Client: My target is an HPt domain-containing protein from Silicimonas, possibly just one domain: MHTDKVVVLCPQEVIALDIGPIQGFREALGDGPLGFWAEDAVEEMVVCLASVEAAWAANEFRRLGIGVHKVIGLADRTGLSDVANVARELHGLLKIGVDATAIAAVTARLVRVGEASLATLLEISYRQV

My starting antibody Fv is: VH: QVQLVQSGAEVKKPGASVKVSCKAFGYAYTSPYMHWVRQAPGQGLEWVGWIIKQIGITNYAQKFQGRVTMTRDTSISTAYMELSRLRSDDTAVYYCARLPKKRLKTAIWGQGTMVTVSS VL: DIQMTQSPSSVSASVGDRVTIACRASESRRARLNWYQQRPGKAPQLLIYANYKLSSGVPSRFSGSGSGTDFTLTINSLQPEDFATYYCQQRVNLPYTFGGGTKLEIK

Computed backbone of the complex, before any changes:
């Protein structure tokens, strides 16, 4: 039995994953353990999220926008749909450019959801192997 | 440039616990994984586990499940490995390491921490 | 767990010789191996990652090859500093197990 999404509850956030991209990775690489994949995804996303935090702290909005774009791409490729959704919201706020309070709040949420989503990805990856 | 410095040697009695620290110095930390590897005197290398420092997720080799705990304090760039209910065959040098991955083309090892368990 | 069987356990050779060390994985799909050199009393040092890629600063006399379950480390024209113990490690599946080691001794 498959679902399009797997939900793992975190203390702070309800996190959902789209397993479609994960299934695509599995098919492309054969029987390789899914945890190997998850480790690469975690490494990439940790770097991206740190870049987003640093750009926000430095008031570097062009750099922030570039980082948010990278987060969206990685989240789409790895099935981190909640991350992608929050990152798209932040991208939209950055295009408008006038609501610093909202930008700050959504940036903080992106980091929180990102970290929770990575924990969920690893847990699911170990369970399915 | 990047350096891992571990805590000093420890002598413990059977049944005790030991906590080894590993502090990172230098630039450009690109890998979130800190690995722990041990080596008993005259023996080979044995993977103990890893921790993902940013989110605290761990994975331990089955042999150590229930006895090992890996933690971190990101504010001081330090990872820890604690091994409980020590026995004589836990006598080994314990290493922390960053191992090669997609973005890291090298390995960086701590100097090792000798843990001696003697009755 | 993937078991790594390394052979031989030791080998004696002379400066200038060619030595091949084998490492076999108990199972593998898309195996990725690292090779390490360890001198007595020192931490291991990376030689080869991803089956064949030389780590920075490693001389070209070291090479890795293999696929599937069978992998080799080759040292061409041994130098005095190459007498050490060598370990393979698989990085495909947790736990990331090491081979038992190969001690390379001067003849």
């Amino acid at each position: 039995m498959h679902t399009d999404k797997v939900v793992v509850l975190c203390p702070q956030e309800v996190i959902a994953l789209d397993i479609g991209p994960i299934q695509g990775f599995r098919e492309a690489l054969g029987d390789g353990p899914l945890g190997f994949w998850a480790e690469d995804a975690v490494e990439e996303m940790v770097v991206c999220l740190a870049s987003v935090e640093a750009a926000w702290a430095a008031n570097e909005f062009r750099r922030l926008g570039i980082g948010v774009h990278k987060v969206i791409g990685l989240a789409d490729r790895t099935g981190l749909s909640d991350v992608a959704n929050v990152a798209r919201e932040l991208h939209g706020l950055l295009k408008i450019g006038v609501d610093a309070t909202a930008i700050a709040a959504v940036t903080a949420r992106l980091v929180r959801v990102g970290e929770a989503s990575l924990a969920t990805l690893l847990e699911i990856s170990y369970r399915q192997v | 440039q990047v350096q891992l410095v571990q805590s000093g040697a420890e002598v413990k009695k059977p049944g005790a616990s030991v906590k080894v620290s590993c502090k990172a110095f230098g630039y450009a930390y690109t890998s979130p994984y800190m690995h722990w590897v041990r080596q008993a005197p005259g023996q080979g290398l044995e993977w103990v586990g890893w921790i993902i420092k940013q989110i605290g997720i761990t994975n331990y080799a089955q042999k150590f499940q229930g006895r090992v705990t890996m933690t971190r304090d990101t504010s001081i760039s330090t990872a820890y490995m604690e091994l409980s209910r020590l026995r004589s065959d836990d006598t080994a040098v314990y290493y922390c390491a960053r191992l090669p991955k997609k973005r890291l083309k090298t390995a960086i090892w701590g100097q090792g921490t000798m843990v001696t368990v003697s009755s | 767990d993937i078991q790594m069987t390394q052979s031989p356990s030791s080998v004696s050779a002379s400066v200038g010789d060619r030595v091949t060390i084998a490492c076999r994985a108990s199972e593998s799909r898309r195996a990725r191996l690292n090779w390490y050199q360890q001198r007595p009393g020192k931490a291991p040092q990376l030689l080869i990652y991803a089956n064949y890629k030389l780590s920075s600063g490693v001389p070209s006399r070291f090479s890795g090859s293999g696929s599937g379950t069978d992998f080799t480390l080759t040292i061409n024209s041994l130098q005095p500093e190459d007498f050490a113990t060598y370990y393979c490690q698989q990085r495909v599946n947790l736990p990331y197990t090491f081979g038992g080691g190969t001690k390379l001794e001067i003849k």

What is the site like?

Consultant: It is mostly helical, with acidic target residues such as E39, D40, E43, E53 and E115 beside hydrophobic F36, V46, L118 and L122. All structures and binding effects here are inferred by computation, not observed. Numbering is sequential along each chain; binder residues are marked VH or VL, and unmarked ones are the target's.

Client: What does VH P32Y/VL R29K do?

Consultant: It is predicted to impair binding severely. VH P32 rests against E43 and V46, while VL R29 only grazes D31 and G32. The variant cannot be placed reliably, so its contacts are unknown. Tyrosine may be too bulky for the proline's spot, but either replacement could be responsible.

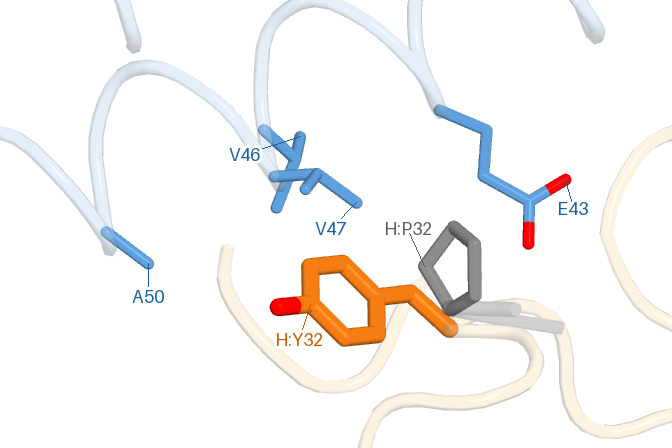
VH P32Y near E43 and V46, with the old side chain gray, the new one orange and target residues blue. Throughout, dashed lines are the polar contacts of just the one model drawn; the text goes by what most predictions agree on, which may be fewer bonds.

Client: And VH Q54R/VL N51A?

Consultant: This pair is predicted to improve binding and becomes the template, the design that further variants build on. In CDR-H2, VH Q54 simply touches V46; arginine keeps that contact and adds salt bridges to E53 and E115. VL R30 loses its hydrogen bond to the L29 backbone. Neither residue at VL 51 steadily contacts the target, so the new charge pairing is the likelier cause.

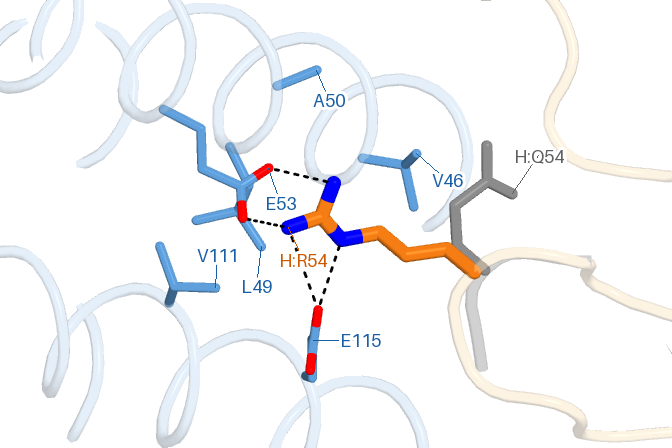
VH Q54R with V46, E53 and E115.

Client: What about VH Y33L/VL R32K?

Consultant: Predicted binding is greatly impaired. VH Y33 in CDR-H1 lies against E39 and V42 and hydrogen-bonds to the E39 backbone. Leucine still touches E39 but has no hydroxyl for that bond. VL K32 keeps arginine's contact with F36. The pose shifts and VH W50 also loses its E39 hydrogen bond, losses that new contacts with L122 and E43 apparently cannot repay.

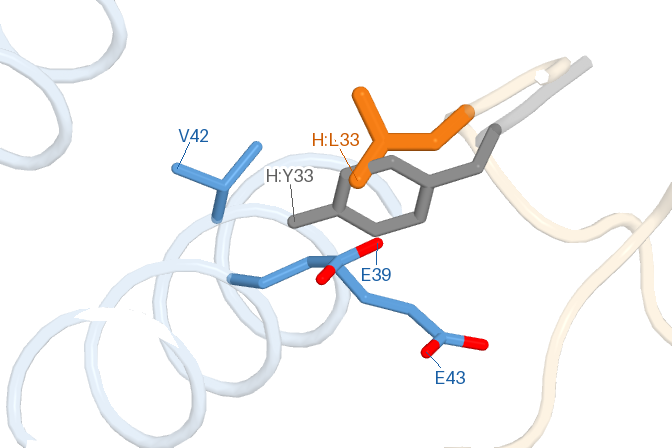
VH Y33L with E39, V42 and E43.

Client: How does VL R32F/VL L94F fare?

Consultant: Binding is predicted to stay about level, so the template stands. Phenylalanine at VL 32 meets F36 as arginine does, while at VL 94 it gives up leucine's contact with Y126, which may be dispensable.

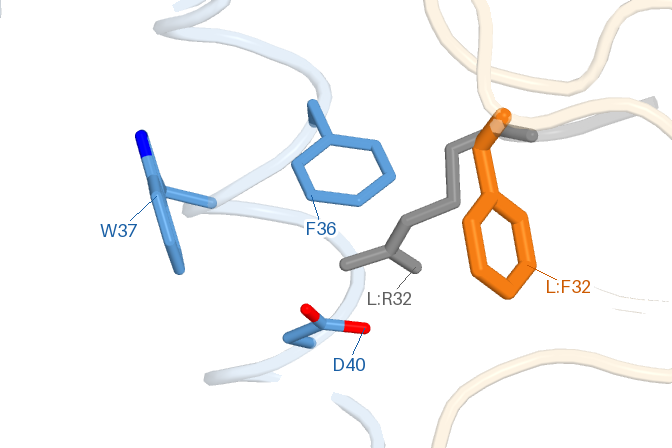
VL R32F beside F36, W37 and D40.

Client: What happens with VH Y29F/VL Y96G?

Consultant: It is predicted to impair binding. VH 29 stops touching V47, and glycine removes the hydrogen bond from VL Y96, in CDR-L3, to E39. VH W50 loses its hold on E39 too. Despite added contacts with L122, dismantling the bonds around this glutamate probably hurts.

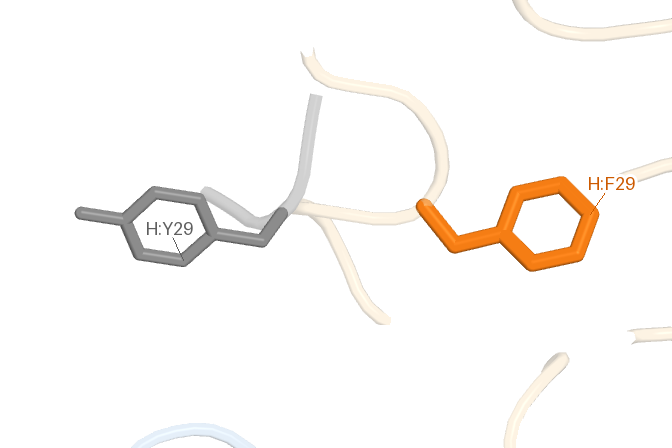
VH Y29F, with the old binder laid onto the new pose and no target residue close enough to draw.

Client: And VH R54Q/VL V92T?

Consultant: The prediction is impaired binding. Glutamine retains V46 but surrenders the salt bridges to E53 and E115, which supports a role for the charge. However, VL 92 also trades its P33 contact for a faint brush with G32 and F36, and VH I55 leaves L118.

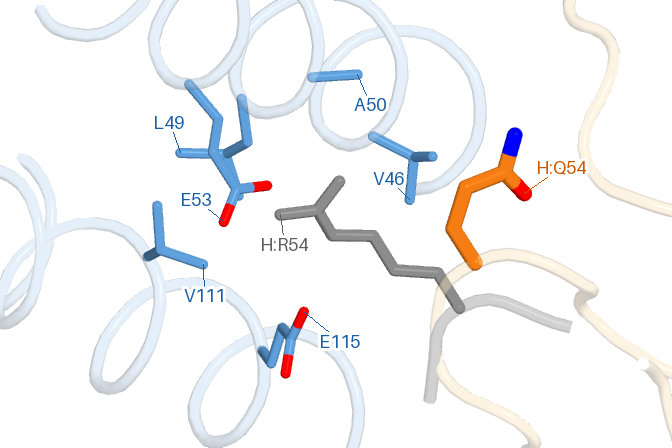
VH R54Q with V46, E53 and E115.

Client: What does VH I57T/VL V92Y do?

Consultant: It leaves predicted binding essentially unchanged. VH 57 switches from A119 to L122, and the larger VL Y92 reaches F36 as well as P33. Salt bridges form from VL R29 to D31 and from VL R32 to D40. The contacts do not explain why these additions bring no benefit.

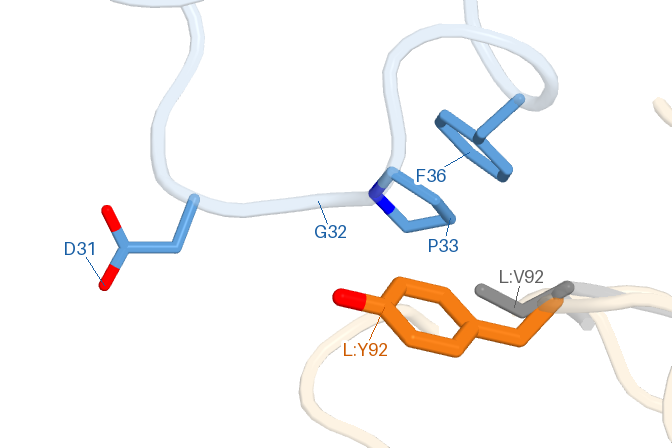
VL V92Y near P33 and F36.

Client: What about VH K101Q/VH R103H, in CDR-H3?

Consultant: Little change in binding is predicted. At VH 101, a hydrogen bond to D40 succeeds the salt bridge, while VL R32 pairs with that aspartate, perhaps compensating. VH H103 loses arginine's V47 contact but keeps the backbone hydrogen bond to E43, which needs no particular side chain.

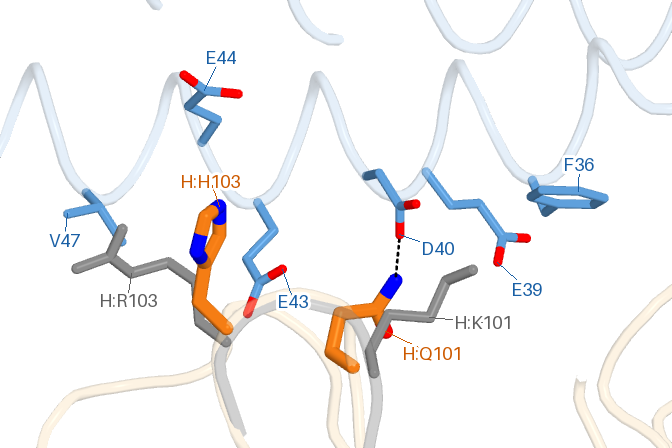
VH K101Q/VH R103H with D40, E43 and V47.

Client: And VH S31L/VH K102T?

Consultant: These replacements are predicted to impair binding. VH K102 lies along D40 and E44, its backbone hydrogen-bonded to E43, whereas VH S31 only skims E43. Neither new residue holds a steady contact. Losing the long, positive lysine in this acidic patch is the more plausible cause.

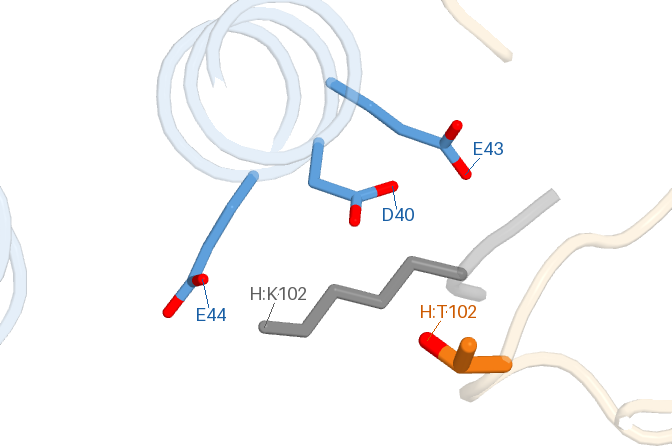
VH K102T with D40, E43 and E44.

Client: How does VH I55H/VL R32I fare?

Consultant: It is predicted to impair binding sharply. In the template, VH I55 nestles against E115 and L118, and VL R32 against F36. No dependable arrangement emerges for the variant, so new contacts cannot explain the drop. A polar ring may fit poorly where isoleucine sits.

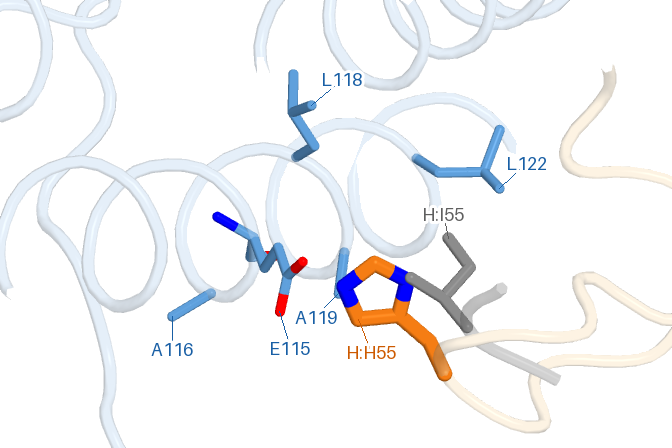
VH I55H near E115, L118 and A119.

Client: What happens with VH I55L/VL N93R?

Consultant: Predicted binding holds about steady. Leucine keeps E115 but not L118, and VH I57 gains L122. VL R93 settles against P33, which the asparagine hardly reaches, as VL V92 lets go of it. These exchanges may cancel out, and neither replacement is kept here.

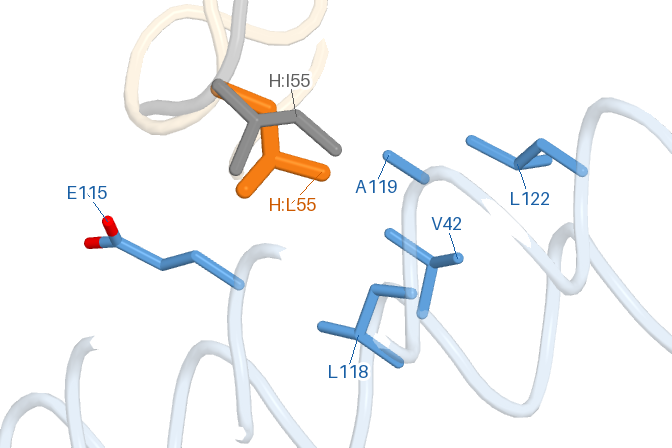
VH I55L with E115, L118 and L122.

Client: And VH T30R/VH I55R?

Consultant: A large impairment of binding is predicted. VH 30 stays marginal near E43, while VH R55 touches E115 without a salt bridge and loses L118. Leucine loses L118 too without such a penalty, so arginine's charge or length may be the problem. An acidic target does not welcome positive charge everywhere.

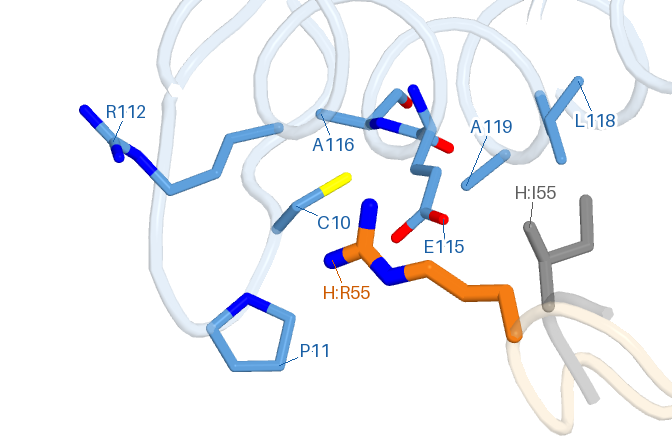
VH I55R near R112, E115 and L118.

Client: What about VH R54L/VL R32M?

Consultant: This variant is predicted to impair binding. Leucine preserves the V46 contact and methionine the F36 contact, but the salt bridges to E53 and E115 disappear. A new one between VL R91 and E39 seems not to compensate. As with glutamine, touching V46 appears insufficient at VH 54.

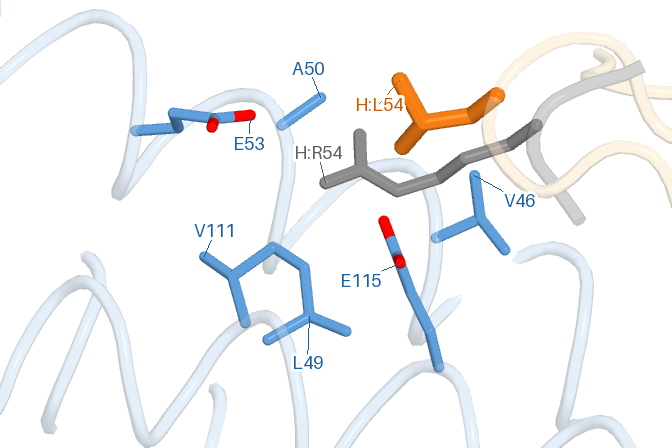
VH R54L with V46, E53 and E115.

Client: What does VH S31N/VL V92I do?

Consultant: Binding is predicted to be impaired. VH 31 loses its glancing contact with E43, and VL 92 moves from P33 to F36. Such small changes do not clearly explain the result. Both variants replacing VH S31 fare worse, so a small residue may matter there, though neither isolates it.

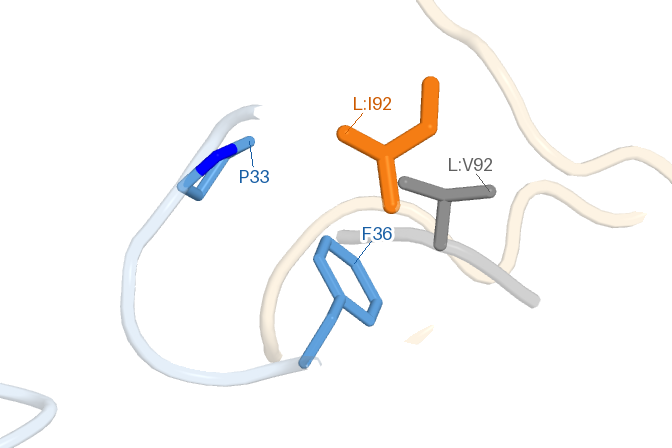
VL V92I with P33 and F36.

Client: And VH I55L/VH K101S?

Consultant: The pair is predicted to improve binding and joins the template. VH S101 hydrogen-bonds to E43, giving up lysine's salt bridge to D40, which VL R32 takes over. VH L55 again keeps E115 but not L118, while VH I57 gains L122 and VL R30 gains F36. Since VH I55L makes little difference alongside VL N93R, the short serine may be letting the loops settle better, although the benefit could require both replacements.

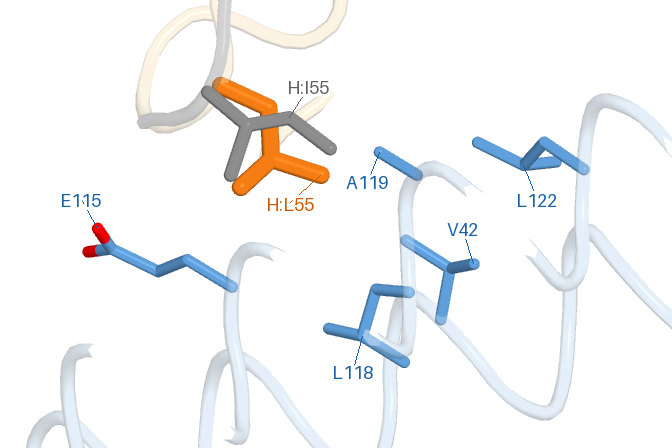
VH I55L with E115, L118, A119 and L122.

Client: Which design comes out best overall?

Consultant: The one carrying VH Q54R/VH I55L/VH K101S/VL N51A. It is predicted to improve binding greatly over the start, and its interface is modelled with confidence.

Its sequence is: VH: QVQLVQSGAEVKKPGASVKVSCKAFGYAYTSPYMHWVRQAPGQGLEWVGWIIKRLGITNYAQKFQGRVTMTRDTSISTAYMELSRLRSDDTAVYYCARLPSKRLKTAIWGQGTMVTVSS VL: DIQMTQSPSSVSASVGDRVTIACRASESRRARLNWYQQRPGKAPQLLIYAAYKLSSGVPSRFSGSGSGTDFTLTINSLQPEDFATYYCQQRVNLPYTFGGGTKLEIK

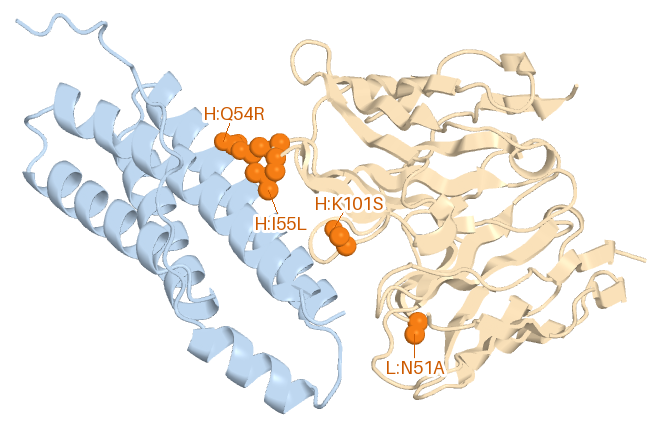
The final complex, with the target pale blue, the binder pale orange and side chains that differ from the start as orange spheres.

Client: What does this target want from a binder?

Consultant: The predictions favor aromatic hydrogen-bond donors around E39, supplied by VH Y33, VH W50 and VL Y96. They also favor long, positive side chains where acids are within reach: VH R54 at E53 and E115, VH K102 beside D40, and, seemingly less essential, VH R103 at E44 and VL R32 at D40. A small, polar serine suits VH 101, at least alongside VH L55. Nonpolar residues complete the fit, with VH P32 against V46, leucine or isoleucine at VH 55, and VH I57 against A119 and L122.

Because the replacements come in pairs, individual roles remain inferences. Still, the predictions argue against stripping the hydrogen bonds to E39, neutralizing VH 54, shortening VH K102 to threonine, enlarging VH 31 or VH 32, and placing histidine or arginine at VH 55.